The target was riboflavin kinase from an unclassified member of Candidatus Nanohaloarchaea, possibly a single domain of the enzyme. The site comprised a largely nonpolar helical surface bordered by polar, lysine-rich segments, and the binder was an 88-residue helical miniprotein.

Target sequence: MVTNTLLTPKLNNLSLFCDDNNILFKCITSSNCVEGKVFSGEGKASEFLQIKEYSEFIVEKTSFKPFPGTLNLQGKPEEIKKLKKNTKKDKMEGFEKNGKEFGGMNLYHVKVEGIKCCLIEPDLTRYGENVVEICSEFRLRSKLDLENGDRVKVDKTA

Starting binder: GIEKLLKKNEKEFNKFKKEFKKLLKEKADWDTFDKLFDKMLKFLYKIFMKAMKEENPKDKEKLMAQMFKLNAEKQKMEDEMADFLEAQ

This is the structural model for those sequences.
Amino acid sequence: MVTNTLLTPKLNNLSLFCDDNNILFKCITSSNCVEGKVFSGEGKASEFLQIKEYSEFIVEKTSFKPFPGTLNLQGKPEEIKKLKKNTKKDKMEGFEKNGKEFGGMNLYHVKVEGIKCCLIEPDLTRYGENVVEICSEFRLRSKLDLENGDRVKVDKTA
Amino acid sequence: GIEKLLKKNEKEFNKFKKEFKKLLKEKADWDTFDKLFDKMLKFLYKIFMKAMKEENPKDKEKLMAQMFKLNAEKQKMEDEMADFLEAQ
């Protein structure tokens, strides 16, 4: 069996390797971190984030304009619950537009690889407690060179 | 030696703990707490890097143990802050 641990890493993998002390430090000091596994969602986040009310709320609370898409991660429910409890939270109430009712959402301030992000939790989500949807000004898959199955850490702010 | 450095680190961390208690009394906002915790994290990283550069295995163990202990204290303060802000 061939083990090629470091020979041709992608950009994000090379970055992690080149900063081993920072990675180790974050691993051993983080109590409010979620290690999530990247997966493909149902594709509904793009439509959600293009709705003016949701995107404007995100801009107001985070100061970034959201890329219309999310990074979807599977993680341990207990880690996700603790992260949500211990990070800054903002709540958007539901609203009515053109005779249609739209749900609210919870917004949790987080970071992924030092990038300012938010975790969005629409009131009407059907995802289980093991899933988080991460929003950023960037397409995080491209920015961090992530593929399905890759693992990434979500930290509270700071 | 190392014992003097360990004492210095404890003394400095106690200043962070006093500031944290002050922020609770002042009912500080999230951003103010976040700045304090960022300073604590940077301080812990300084201890961590000193430990990683330490050649004496016993001294390295002592610095790492201190870093873990102080990190646990930081985590308790984070939990306390979360409870405080939720109660508002």
């Amino acid at each position: 069996m061939v083990t090629n641990t470091l020979l041709t890493p992608k950009l994000n993998n090379l970055s992690l390797f080149c900063d081993d002390n920072n990675i180790l430090f974050k691993c051993i000091t983080s109590s409010n971190c979620v290690e999530g596994k990247v997966f493909s969602g149902e594709g509904k986040a793009s439509e959600f984030l293009q709705i003016k009310e949701y995107s404007e709320f995100i801009v107001e609370k985070t100061s970034f304009k959201p890329f219309p898409g999310t990074l979807n991660l599977q993680g341990k429910p207990e880690e996700i619950k603790k992260l949500k409890k211990n990070t800054k939270k903002d709540k958007m109430e539901g609203f009515e537009k053109n005779g249609k009712e739209f749900g609210g959402m919870n917004l949790y301030h987080v970071k992924v690889e030092g990038i300012k992000c938010c975790l969005i939790e629409p009131d009407l989500t059907r995802y289980g407690e093991n899933v988080v949807e991460i929003c950023s000004e960037f397409r995080l898959r491209s920015k961090l060179d992530l593929e399905n199955g890759d693992r990434v850490k979500v930290d509270k702010t700071a | 030696g190392i014992e003097k450095l360990l004492k210095k680190n404890e003394k400095e961390f106690n200043k962070f703990k006093k500031e944290f208690k002050k922020l609770l009394k002042e009912k500080a906002d999230w951003d103010t707490f976040d700045k304090l915790f960022d300073k604590m994290l940077k301080f812990l990283y300084k201890i961590f890097m000193k430990a990683m550069k330490e050649e004496n295995p016993k001294d390295k163990e002592k610095l790492m143990a201190q870093m873990f202990k102080l990190n646990a204290e930081k985590q308790k303060m984070e939990d306390e802050m979360a409870d405080f802000l939720e109660a508002q």

The binder's second and third helices lay across the target's Leu24, Phe25, Ile28 and Thr29, with acidic side chains reaching the target's Lys85, Lys88 and Lys156. All structures and binding effects here came from computation, not experiment. Each candidate was built on and compared with the current lead, initially the starting design. Mutations always refer to the binder.

The first candidate carried W30Y + Y45K. Trp30 had rested against the target's Asn86, Thr87 and Lys88, and Tyr45 against its Asn22 and Phe25. The pair was predicted to bind better and became the current lead. Tyr30 still met Thr87 and Lys88, while Lys45 lay along Phe25 and hydrogen-bonded to Asn22. Lysine's hydrocarbon stem and polar tip may have suited these unlike neighbors, though either mutation could have supplied the gain. It came despite the binder's Asn71 and Gln75 losing hydrogen bonds to the target's Thr29 backbone.

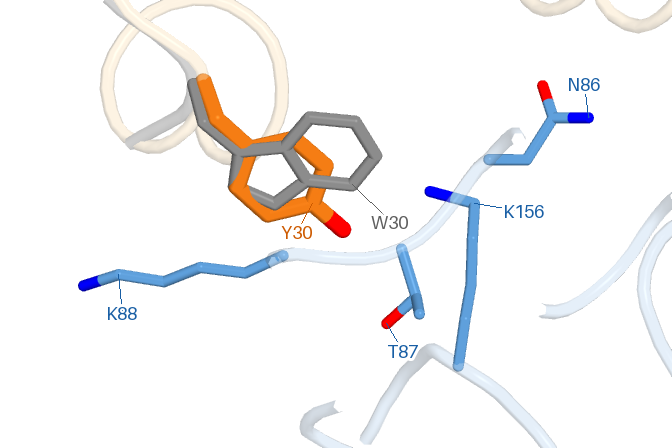
W30Y near the target's Asn86, Thr87, Lys88 and Lys156, with the old binder laid onto the new pose, the old side chain gray, the new one orange and target residues blue. In every panel, a dashed line is a polar contact in that particular model; some don't hold up in repeat predictions, and the text doesn't count them.

Next came D34E + A82G. In the current lead, Asp34 formed a salt bridge with the target's Lys156, and Ala82 sat against its Lys85 and Asn86. This candidate was expected to be a stronger binder, and both mutations were kept. Neither new residue made more than glancing contact, but the binder's Asp79 and Met81 now engaged Asn86, and its Asp83 pressed against Lys85. Removing alanine's methyl group may have let the third helix settle closer.

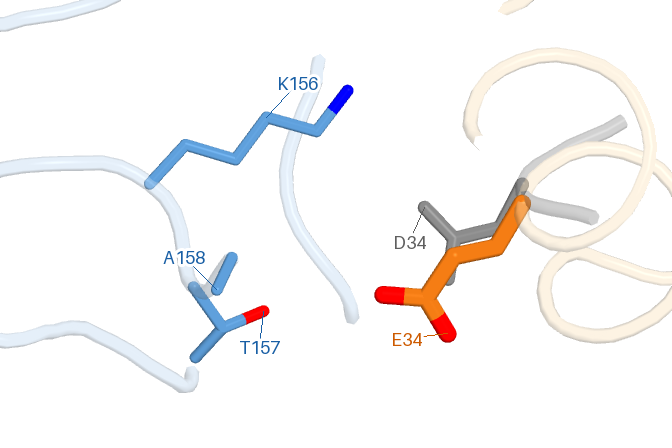
D34E beside the target's Lys156, Thr157 and Ala158.

L41E + K45R altered two residues lying on the target's Phe25, with Lys45 also bonded to its Asn22. The candidate was predicted to bind worse. Both replacements preserved those contacts, and the binder's Asn71 even regained its backbone hydrogen bond. A plausible cost was placing glutamate's charge against an aromatic face, although arginine could also have contributed.

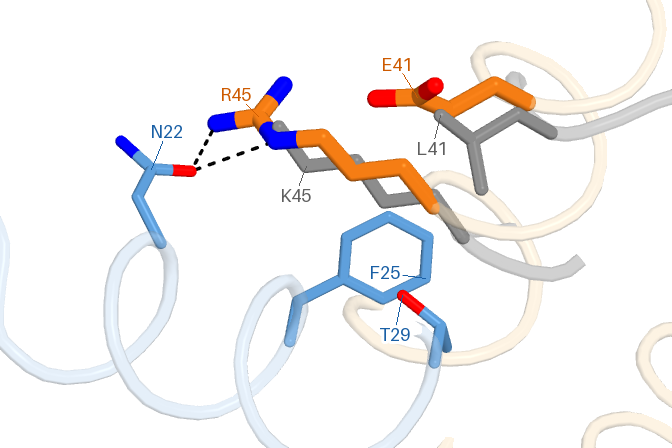
K45R and L41E with the target's Asn22, Phe25 and Thr29.

In N71Q + D79L, the original Asn71 had touched the target's Thr29, and Asp79 had hydrogen-bonded to its Asn86. A much weaker binder was expected. Gln71 reached the Thr29 backbone, but Leu79, unable to hydrogen-bond through its side chain, lay against the target's Lys82 instead. The binder's Glu78, Met81 and Asp83 also lost contacts, suggesting that this whole polar edge had loosened.

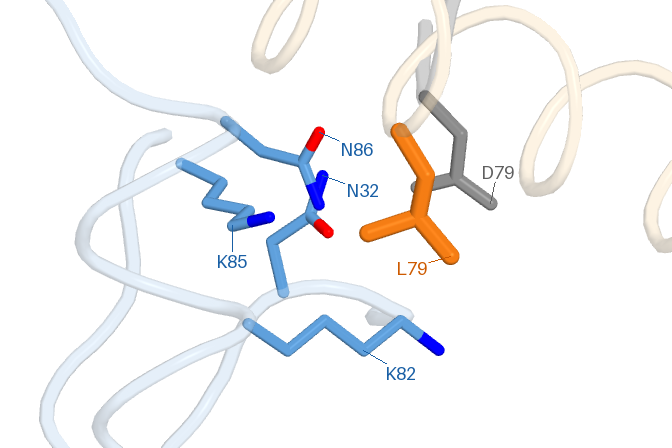
D79L among the target's Asn32, Lys82, Lys85 and Asn86.

K45L + Q75T replaced the lysine spanning the target's Asn22 and Phe25 and a glutamine resting on its Ser31. The prediction was for worse binding. Leu45 still covered Phe25 and Thr75 still met Ser31, but the hydrogen bond to Asn22 was gone. That loss may have mattered, and a new bond from the binder's Tyr30 to the target's Lys156 did not rescue the candidate.

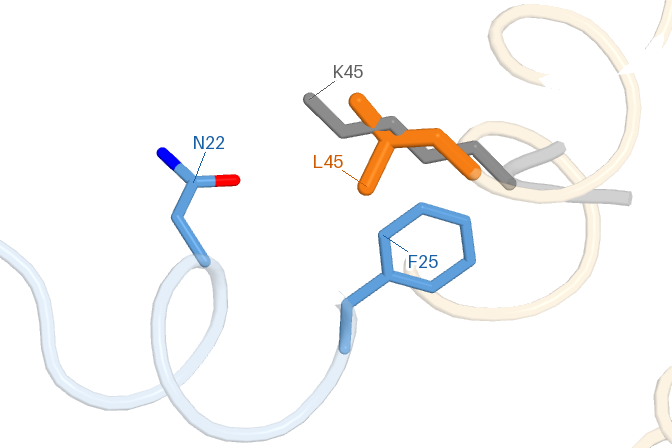
K45L next to the target's Asn22 and Phe25.

M49T + D79W changed Met49, which lay against the target's Asn21 and Asn22, and Asp79, the partner of its Asn86. This candidate was predicted to bind far worse. The shorter Thr49 made no lasting contact, while Trp79 leaned on the target's Lys82 and Asn86 without the hydrogen bond. As with leucine, nonpolar bulk seemed a poor substitute for aspartate near lysines, but the lost methionine contacts could equally have been responsible.

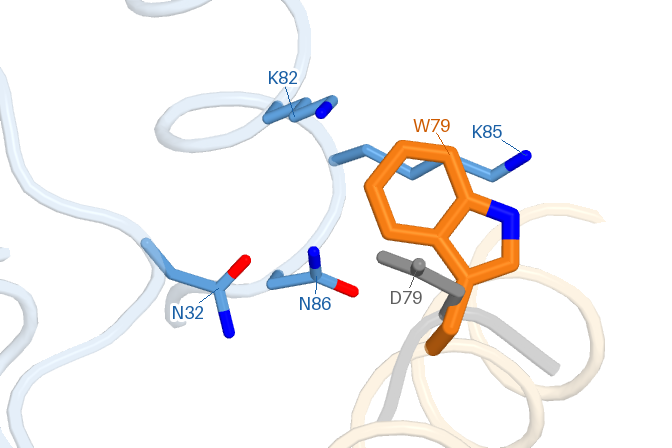
D79W with the target's Asn32, Lys82, Lys85 and Asn86.

N9Q + K45Q involved Asn9, which had no regular partner on the target, and Lys45, at the target's Asn22 and Phe25. The result was expected to be a weaker binder. Gln9 remained unengaged, and Gln45 reproduced both of lysine's contacts, so contacts did not explain the decline. If position 45 was responsible, a hydrogen bond to Asn22 was evidently not all that lysine offered.

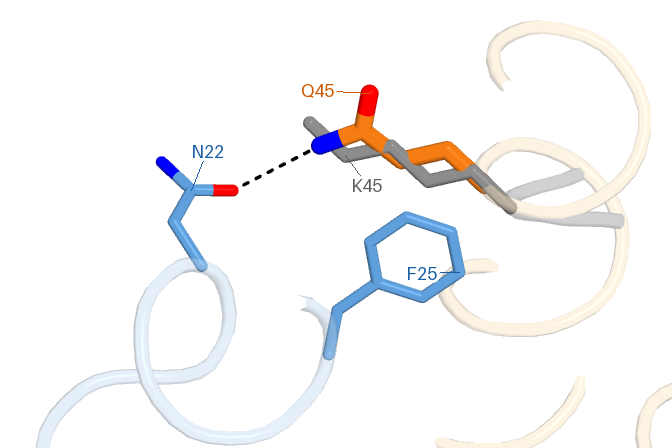
K45Q alongside the target's Asn22 and Phe25.

For L44K + Q75N, the outgoing leucine had lain on the target's Phe25 and the glutamine on its Ser31. Binding was predicted to be far worse, and the binder could no longer be placed reliably on the target. Forcing a charge into a hydrophobic contact was the likelier cause, since a buried lysine gives up water without necessarily finding a partner. Neither mutation was tested alone, however.

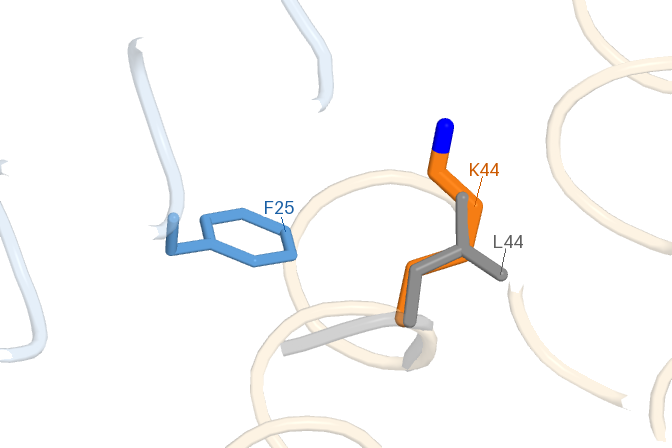
L44K by the target's Phe25, with the variant laid onto the earlier design's pose.

The single mutation E78Q addressed a glutamate that hydrogen-bonded to the target's Ser31 and Asn32 and formed a salt bridge with its Lys156. It was expected to give a weaker binder. Gln78 only brushed these residues. Because glutamine is nearly the same size and shape as glutamate, the comparison pointed to the charged carboxylate as what held the three partners.

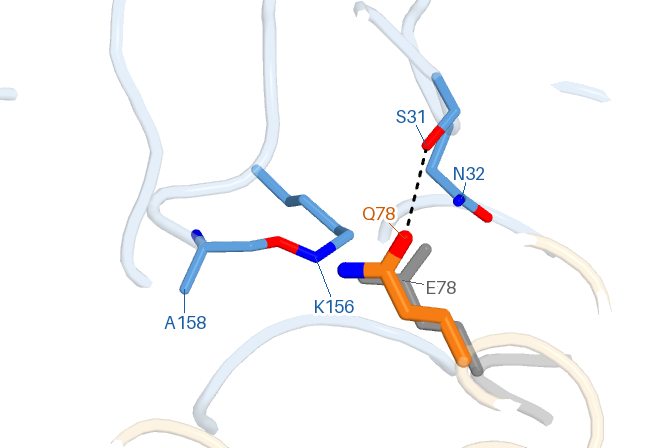
E78Q among the target's Ser31, Asn32, Lys156 and Ala158.

F48I + G82T replaced Phe48, which nestled among the target's Asn21, Leu24, Phe25 and Ile28, and Gly82, which grazed its Lys85 and Asn86. A far weaker binder was predicted, with no dependable binding arrangement. Isoleucine may have been too small to fill the ring's place, or threonine may have crowded a close approach. Both also branch near the backbone, which helices tend to disfavor.

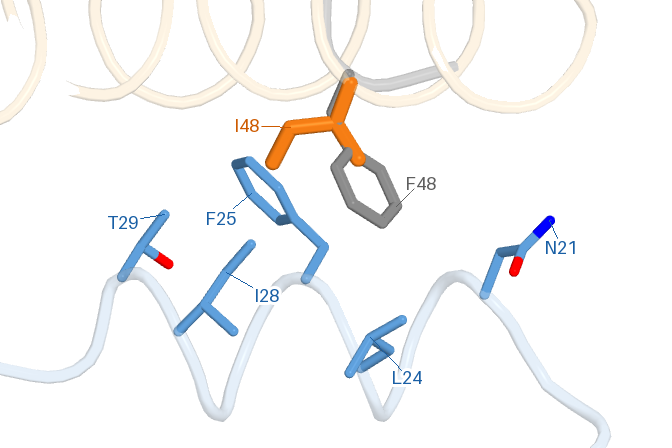
F48I near the target's Asn21, Leu24, Phe25, Ile28 and Thr29, with the variant laid onto the earlier design's pose.

N71R + D83L changed the asparagine touching the target's Thr29 and the aspartate paired with its Lys85. The candidate was predicted to bind much worse. Arg71 hydrogen-bonded to the target's Ile28 backbone, and the binder's Tyr30, Met64 and Phe68 gained contacts. However, Leu83 fell out of contact, and the binder's Glu78 lost its bond to the target's Ser31. The additions apparently could not offset the missing polar interactions.

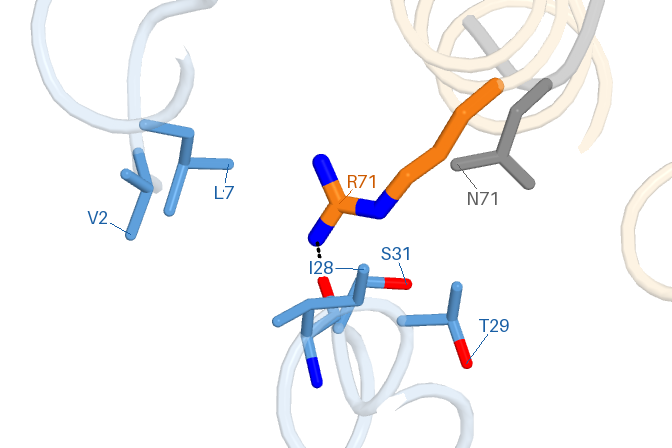
N71R with the target's Val2, Leu7, Ile28, Thr29 and Ser31.

E61Q neutralized a glutamate that just skimmed the target's Asn4. Predicted binding was essentially unchanged, and the current lead stood. Gln61 had no steady partner, and the binder's Met81 slipped away from the target's Asn86. Neither contact seemed to carry much weight.

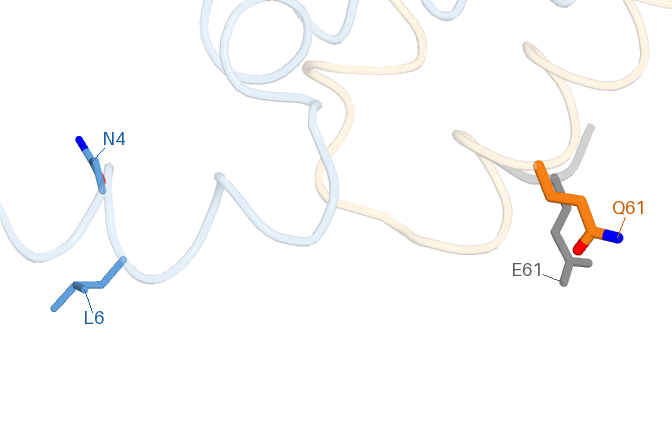
Q75-distal mutation E61Q near the target's Asn4 and Leu6.

Q75D shortened the side chain resting on the target's Ser31 and gave it a negative charge. This candidate was expected to be a stronger binder and became the current lead. Asp75 itself scarcely reached Ser31, but the binder's Met64 now met the target's Leu11, and its Glu78 lay against the target's Asn86. The benefit may have come from slight reseating of the helix or from added charge facing a lysine-rich region. The threonine and asparagine tried earlier were also short, but their accompanying mutations left size and charge unresolved.

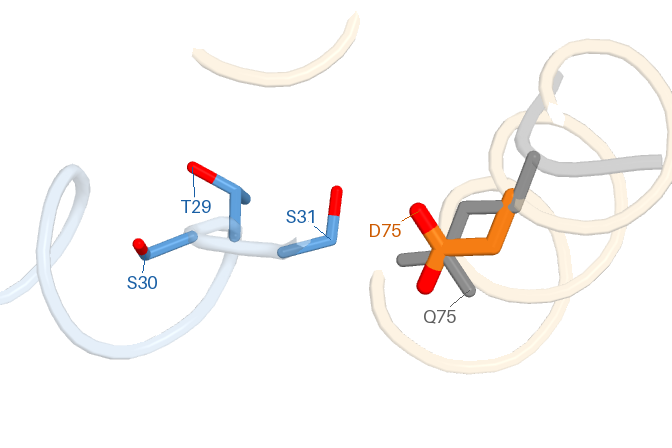
Q75D beside the target's Thr29, Ser30 and Ser31.

N14D altered a first-helix asparagine with no consistent target contact. It was predicted to bind about as well as the current lead and was not kept. Asp14 likewise stayed clear of the target, suggesting that extra negative charge did little this far from the site.

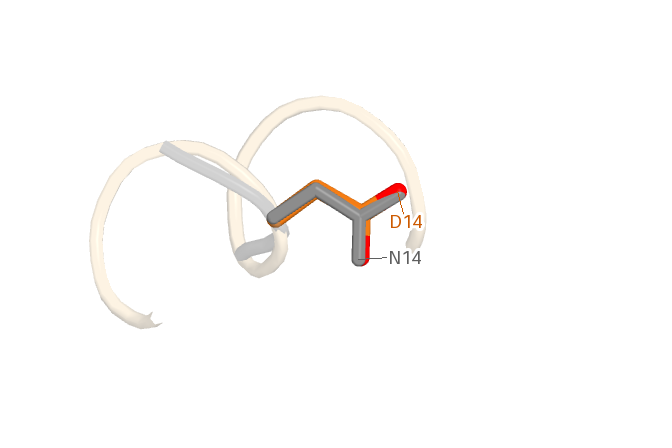
N14D, with no target residue close enough to be drawn.

L41V trimmed a leucine that by then touched both Phe25 and Thr29 of the target. It was predicted to bind worse. Val41 reached only Phe25, and the binder's Glu78 lost its hydrogen bond to the target's Ser31. Since valine is also nonpolar, the position appeared to need leucine's reach as well as its hydrophobicity.

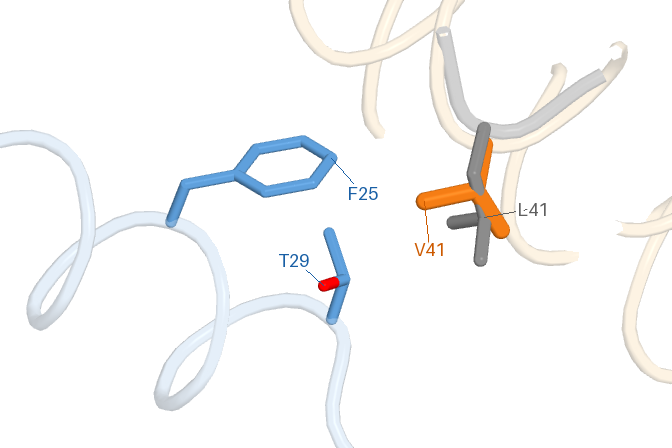
L41V against the target's Phe25 and Thr29.

The best design overall was therefore the Q75D candidate, carrying W30Y + D34E + Y45K + Q75D + A82G. Its interface was modelled with confidence, and it was predicted to bind far better than the starting design.

Final binder: GIEKLLKKNEKEFNKFKKEFKKLLKEKADYDTFEKLFDKMLKFLKKIFMKAMKEENPKDKEKLMAQMFKLNAEKDKMEDEMGDFLEAQ

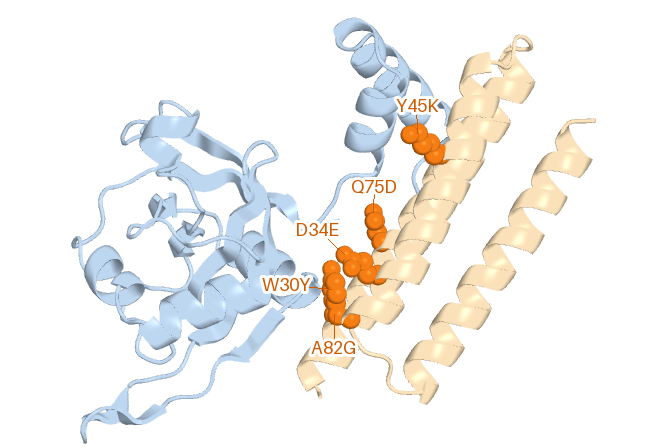
The final complex, with the target pale blue, the binder pale orange and side chains differing from the start as orange spheres.

For this target, the predictions favored a well-filled hydrophobic center. The binder's Leu41, Leu44 and Phe48 covered the target's Phe25, while its Met67 and Phe68 covered Ile28. At the margin, the binder's Met49 lay against the target's Asn21 and Asn22, and lysine was the preferred residue at binder position 45, although it was never tested in isolation.

Around that center, the predictions favored carboxylates. The binder's Glu78 linked the target's Ser31, Asn32 and Lys156, its Asp79 and Asp83 engaged Lys85, with Asp79 also bonding to Asn86, and its Asp31 paired with Lys88. Aspartate suited binder position 75, and the best design kept glycine at 82. Single mutations argued most directly against shortening Leu41 or neutralizing Glu78. Paired mutations suggested also avoiding charges at binder positions 41 and 44, smaller side chains at 48 and 49, and nonpolar replacements at 79 and 83.